The target was a DUF4825 domain-containing protein from Bacillales.

Target sequence: MKRVLFFILFLGLAGCTQLDENAETAQQHLIDLGYDVKSYEGSQPYSFTKGDLGNMPHNFIWAVQSTSPEPYFGEEITQQIFLVEDHPLNEIYSDQEGFGDKVEVRVFMLNDQIIGGTSSPTGEGISGSASSIDGRSPEDVQGENLNELLREWEEGR

Starting binder sequence: MKMFKNGRSATVEIDDPDLKEPLFAYLTRDGELYIYDSDGSLNKDSELAEKYKKKIEELLKKQ

All structures and binding outcomes described here were predicted by computation, not measured.

## Design 1: F4Y, F24Y, K44I

The complex between the target and the F4Y/F24Y/K44I variant was predicted to be far weaker than that of the starting binder, which remained the template (the best design so far). In the binder's first strand, F4 had rested against target Q96, I126 and S127. In the third, F24 had met target M56, while loop residue K44 had formed a salt bridge with target E154. The variant could not be placed reliably, so the effects of the added hydroxyls and the lost charge could not be separated.

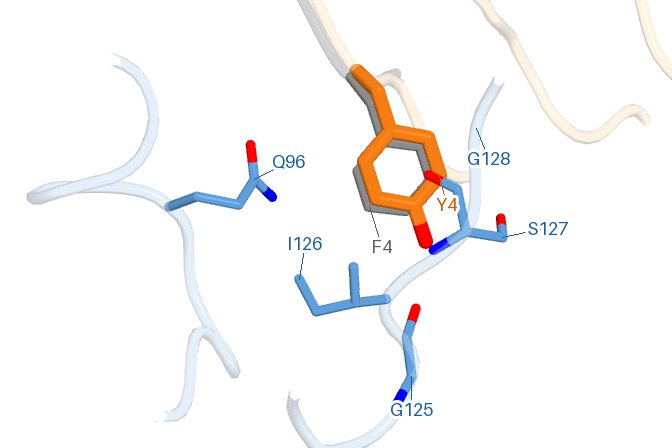
F4Y, overlaid on the earlier pose near target Q96, I126 and S127, with the old side chain gray, the new one orange and target residues blue. Only one of the repeated predictions is pictured each time, with dashes for its possible hydrogen bonds; the text counts only contacts that most of the models share.

## Design 2: S9L, K44Y

S9L and K44Y together worsened predicted binding greatly. In the second strand, L9 reached target M56 and S129, but Y44 found no stable partner to replace target E154. The binder shifted, drawing its F4 away from target Q96 and I126. The new hydrophobic contact apparently did not make up for these losses, and the template was kept.

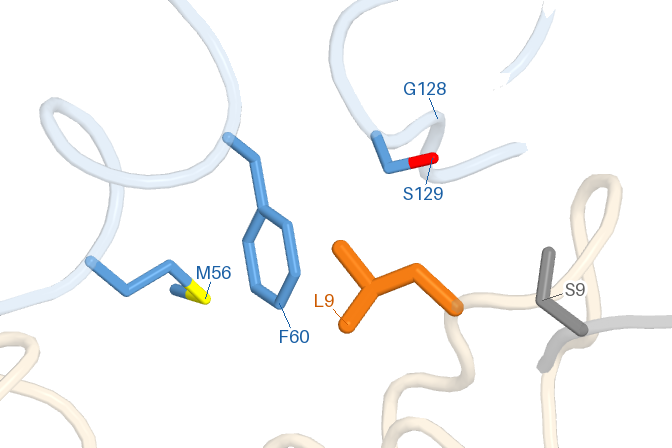
S9L near target M56, F60 and S129, with the old binder overlaid on the new pose.

## Design 3: F24Y, Y34L, Y36F

Predicted binding to the target after F24Y, Y34L and Y36F was much reduced. Y24 still met target M56. In the fourth strand, L34 lost the hydrogen bond to target N147 and the contact with target L150. F36 stayed against target M56 and F60 but lacked the hydroxyl that had bonded to target N59. These losses may have contributed, though none was tested alone. The template stood.

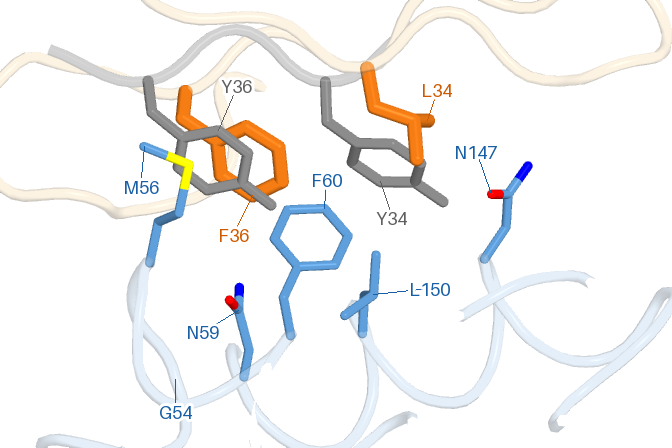
Y36F and Y34L near target M56, N59, F60, N147 and L150.

## Design 4: T28F

Binding after T28F was predicted to be stronger. The small threonine in the third strand had only grazed target E139, L146 and N147, whereas phenylalanine lay against all of them. Binder Y26 also gained contact with target L146. Covering this partly hydrophobic helical surface probably outweighed the loss of the binder R29 salt bridge to target E139 and the binder D30 hydrogen bond to target N147. This design became the template.

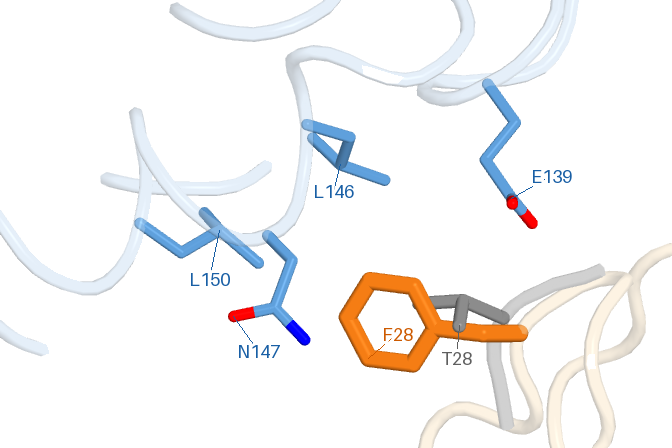
T28F near target E139, L146 and N147.

## Design 5: F4M, R29K

The F4M/R29K variant was predicted to bind about as tightly as the template. M4 kept target Q96 and I126 and exchanged target S127 for Y93. In the loop, K29 reproduced arginine's backbone hydrogen bond to target E139 and its salt bridge with target D140. Each substitution preserved the general chemistry of its position, which may explain the tolerance. Neither was carried forward.

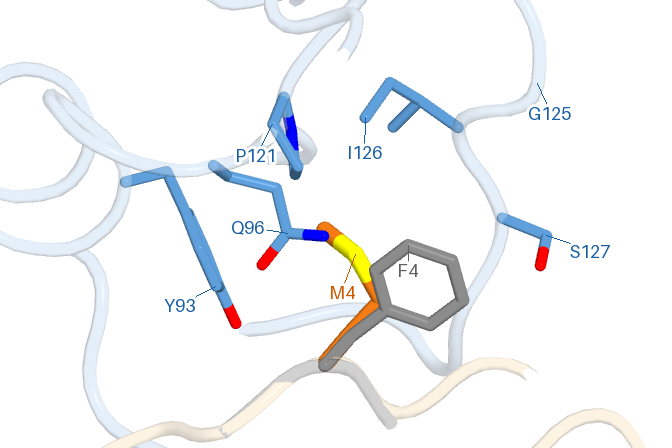
F4M near target Y93, Q96, I126 and S127.

## Design 6: K5G, N6E, L42F

K5G, N6E and L42F made predicted binding far worse. Binder N6 had lain against target I92 and S137, but E6 only brushed target Q96, as did G5. F42 retained leucine's contact with target E154. Glycine may have loosened the first strand, and glutamate may have been unwelcome near acidic target D140. Binder F4 also lost target I126, and the template was retained.

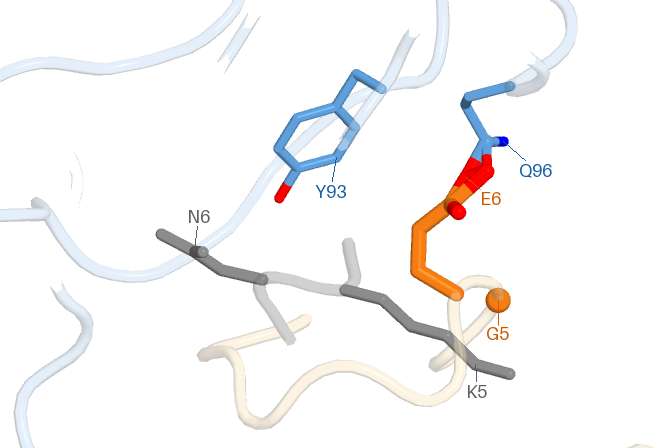
N6E and K5G near target Y93 and Q96, with the old binder overlaid on the new pose.

## Design 7: N6H, T11F

Predicted binding to the target improved after N6H and T11F. H6 kept target I92 and S137, added target R136 and formed a hydrogen bond to the backbone of target G135. In the second strand, F11 extended threonine's contacts with target G128 and S129 to target M56. A polar ring seemed to suit the first site and a hydrophobic ring the second, although their shares were not separated. Both entered the template.

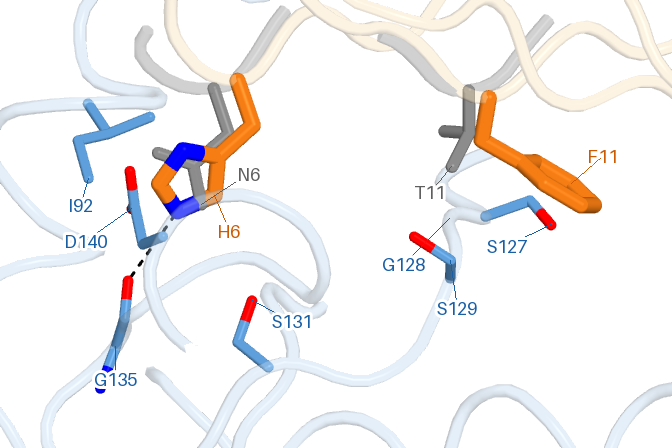
N6H and T11F near target I92, G128, S129 and G135.

## Design 8: F4L, H6N, F11S

Binding after F4L, H6N and F11S was predicted to be weaker. L4 retained phenylalanine's partners and added target Y93, P121 and G128. However, N6 lost the bond to target G135, and S11 gave up target M56 while bonding to the backbone of target S129. Removing the rings at positions 6 and 11 was a plausible cause, and the template did not change.

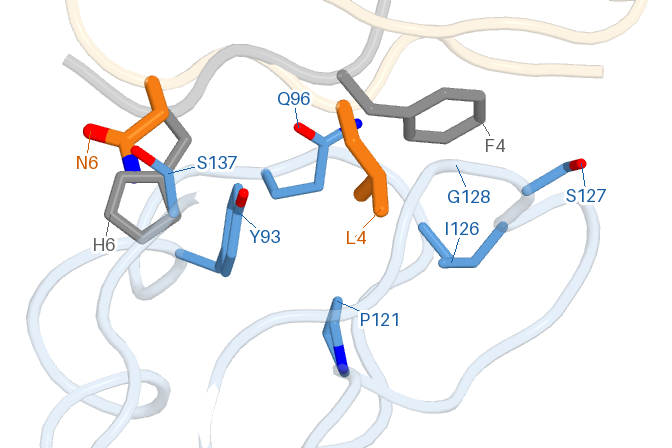
F4L and H6N near target Y93, P121, I126 and S137.

## Design 9: F4K, R29N, S41T

The complex with the F4K/R29N/S41T variant was predicted to be much weaker than the template's. K4 left target Q96, I126 and S127 for G125, and neutral N29 lost the links to target E139 and D140. Loop position 41 remained marginal. The binder shifted, and its H6 lost target I92 and G135. Adding charge at a largely hydrophobic site and removing it beside an acidic one could both have hurt. The template was kept.

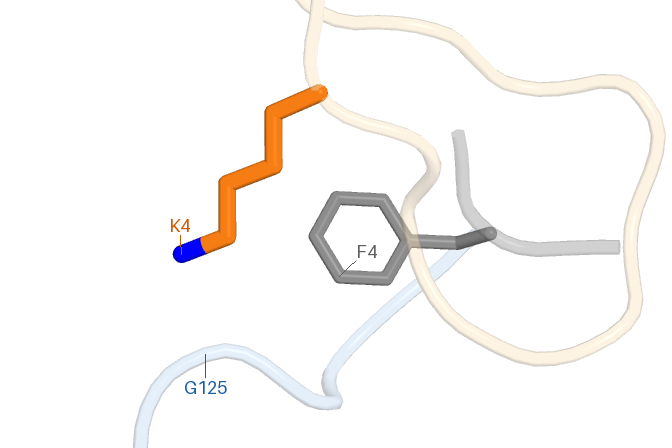
F4K near target G125, with the old binder overlaid on the new pose.

## Design 10: F4L, F24K, Y34F

F4L, F24K and Y34F together improved predicted binding. L4 settled among target Y93, F99, P121 and I126, a hydrophobic group well suited to leucine. K24 kept target M56 and added I126, presumably through its long aliphatic stem. F34 lost the hydrogen bond to target N147 but still covered target N147, L150 and R151.

Binder K2 also gained a salt bridge with target E124, and the backbone of binder K5 bonded to target Y93. A better seated first strand may explain the gain, but no single substitution could be credited. All three passed into the template.

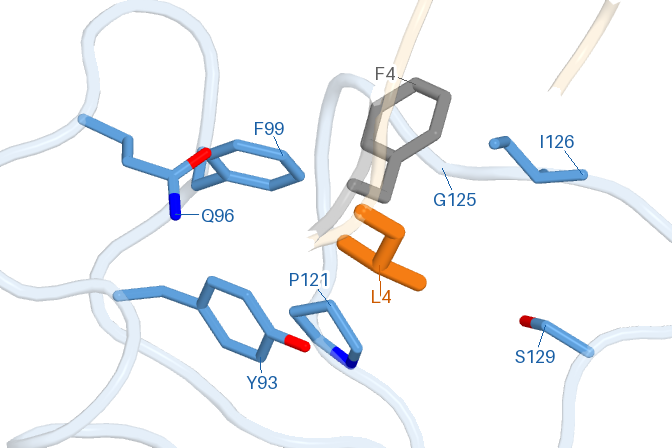
F4L near target Y93, F99, P121 and I126.

## Design 11: M3H, L27V

Predicted binding to the target after M3H and L27V was reduced. Both original residues had made only glancing contact, and V27 did likewise. H3 gained a backbone hydrogen bond to target Q96, but neighboring binder K2 lost target E124, G125 and I126. The effect may have been indirect, through the seating of the strands. The template stood.

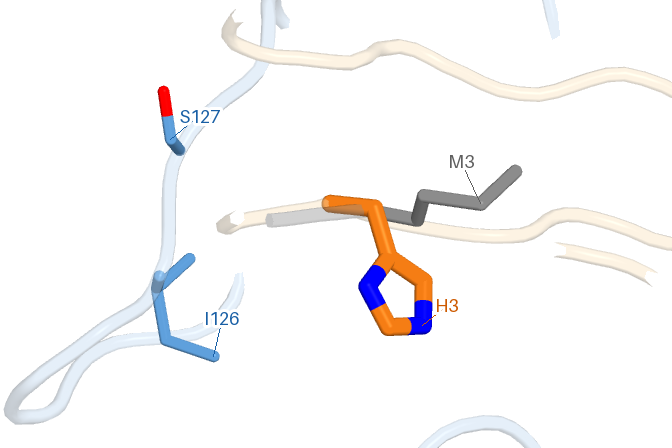
M3H near target I126 and S127.

## Design 12: K5H, F28M, R29K

Binding after K5H, F28M and R29K was predicted to be far weaker. H5 lost the backbone bond to target Y93. M28 kept target L146 and N147 but not E139, and K29 lacked the salt bridge to target D140, which it had made in design 5. The binder also shifted. Losing the ring at position 28 may have mattered, but was not isolated. None of these substitutions was adopted.

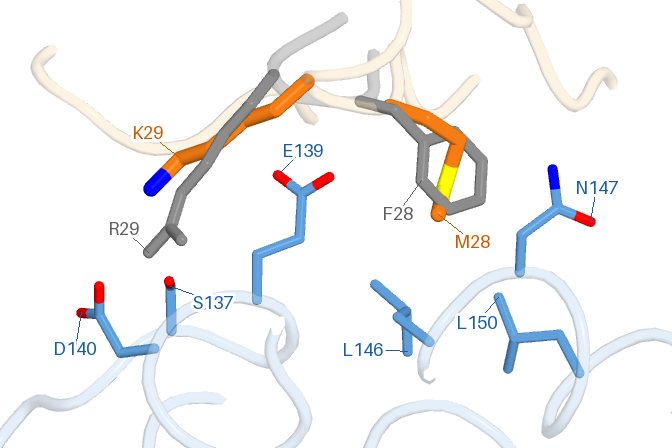
F28M and R29K near target E139, D140, L146 and N147.

## Design 13: F34V

The F34V variant was predicted to bind about as tightly as the template. Valine made no persistent contact where phenylalanine had covered target N147, L150 and R151. The ring therefore seemed to contribute little, a reminder that a visible contact need not be an important one. The template kept F34.

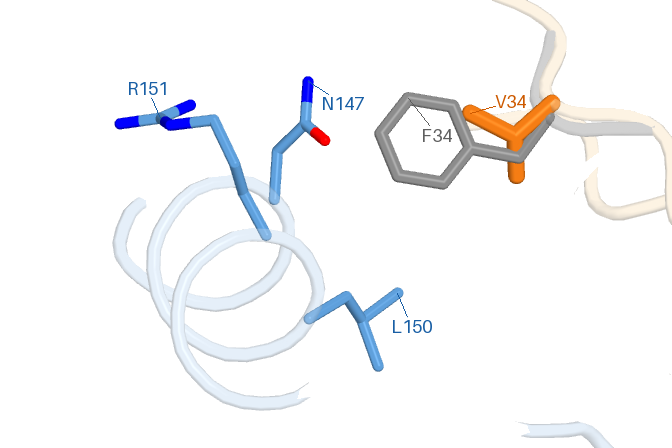
F34V near target N147, L150 and R151.

## Design 14: F11L

F11L worsened predicted binding. In the current template, F11 spanned target M56, F60, S129 and P138. Leucine kept only target M56 and S129, the binder shifted, and its K2 lost target E124, G125 and I126. Hydrophobicity alone was apparently insufficient here, and the reach of the aromatic ring seemed to matter. F11 was retained.

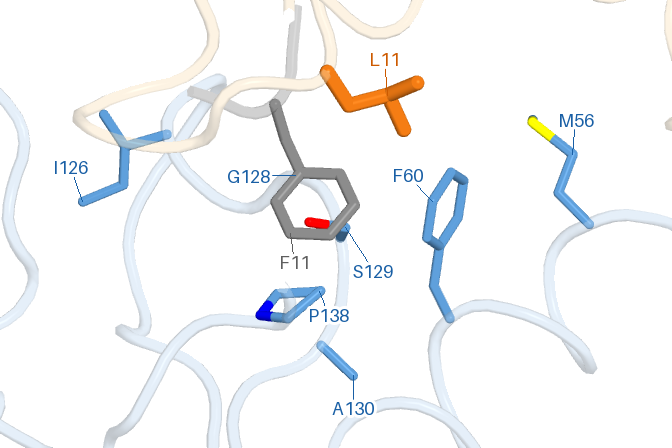
F11L near target M56, F60, S129 and P138.

## Design 15: H6P, F11I

Predicted binding to the target after H6P and F11I was greatly reduced. P6 made no lasting contact, whereas histidine had touched target I92, R136 and S137 and bonded to target G135 and D140. Proline also lacks a backbone NH and tends to disrupt strands. I11 kept target F60 and S129 but lost M56 and P138. Both changes probably contributed, and the template was unchanged.

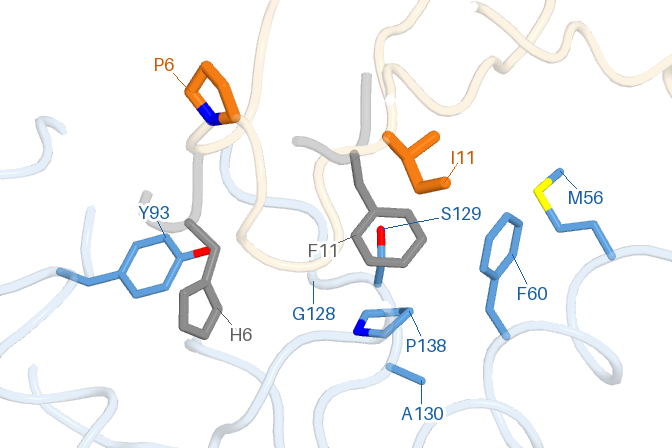
F11I and H6P near target M56, F60, Y93, S129 and P138.

## Design 16: K2M

Binding after K2M was predicted to be about the same. Methionine gave up the salt bridge to target E124 and the hydrogen bond to the backbone of target G125, while binder M3 and L4 gained contacts with target Q96. Lysine's interactions were thus apparently replaceable, and their loss alone was unlikely to explain the earlier declines. The template kept K2.

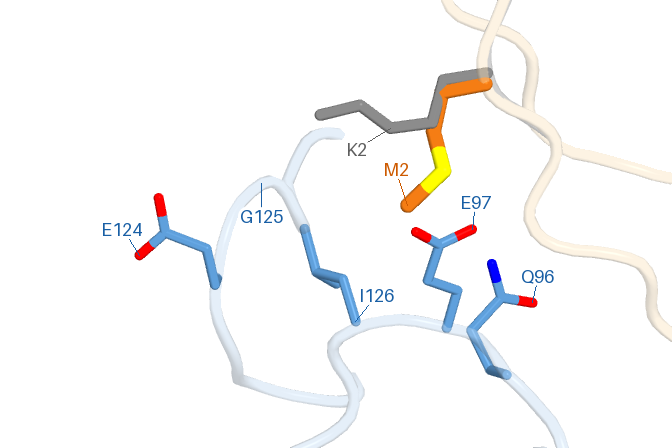
K2M near target Q96, E124, G125 and I126.

## Design 17: L4Y, F28Y, F34K

The L4Y/F28Y/F34K variant was predicted to bind far less tightly than the template. Y4 bonded to the backbone of target S127 but lost target F99 and P121, and Y28 lost target E139. K34 traded its nonpolar contacts for a hydrogen bond to target N147 and a salt bridge with target E154. The new polar bonds may not have repaid the lost packing and the cost of shedding water. The template stood.

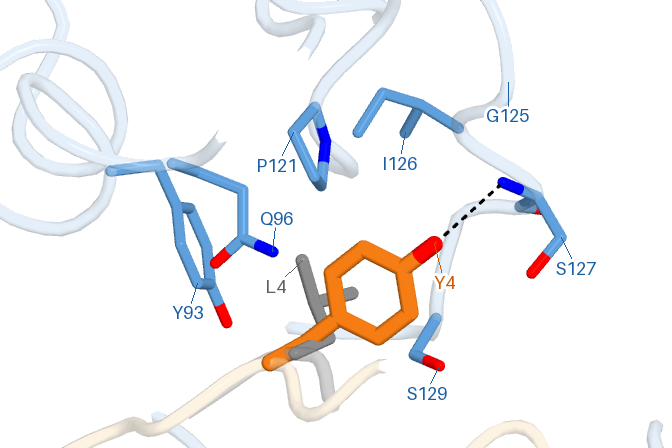
L4Y near target Y93, Q96, P121, I126 and S127.

## Design 18: K2R, E32H, F34M

K2R, E32H and F34M left predicted binding about the same. R2 kept only the bond to the backbone of target G125, H32 remained peripheral, and M34 retained only target L150. This agreed with the tolerance already seen at positions 2 and 34. The template was kept.

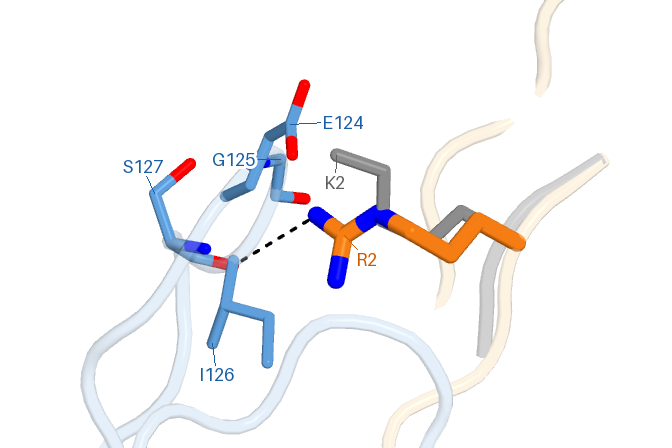
K2R near target E124, G125 and I126.

## What the target favors

Design 10 was the best overall, and was predicted to bind far better than the starting binder. It carried F4L, N6H, T11F, F24K, T28F and Y34F.

Final binder sequence: MKMLKHGRSAFVEIDDPDLKEPLKAYLFRDGELFIYDSDGSLNKDSELAEKYKKKIEELLKKQ

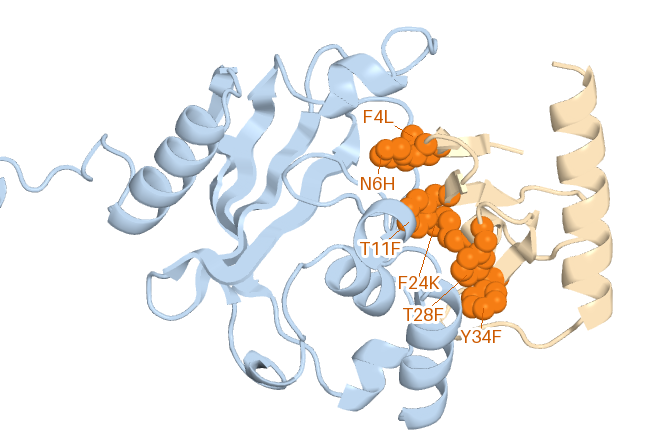
The final complex, with the target pale blue, the binder pale orange and side chains that differ from the start shown as orange spheres.

The predictions most clearly favored phenylalanine at binder positions 11 and 28, each supported by a single substitution. F11 spanned target M56, F60, S129 and P138, and F28 covered target E139, L146 and N147. With less certainty, they favored a nonpolar side chain such as leucine at position 4, among target Y93, F99, P121 and I126, and histidine at position 6, bonding to target G135 and D140.

The best model also retained binder Y26 against target F60 and P138, Y36 bonded to target N59, and R29 and K44 paired with target D140 and E154. Their individual contributions were not established. Positions 2 and 34 tolerated several side chains.

The predictions argued against smaller side chains at position 11. They also disfavored tyrosine or lysine at position 4, glutamate or proline at position 6, and loss of the charge at position 29 or 44, although these changes were tested only in combination with others.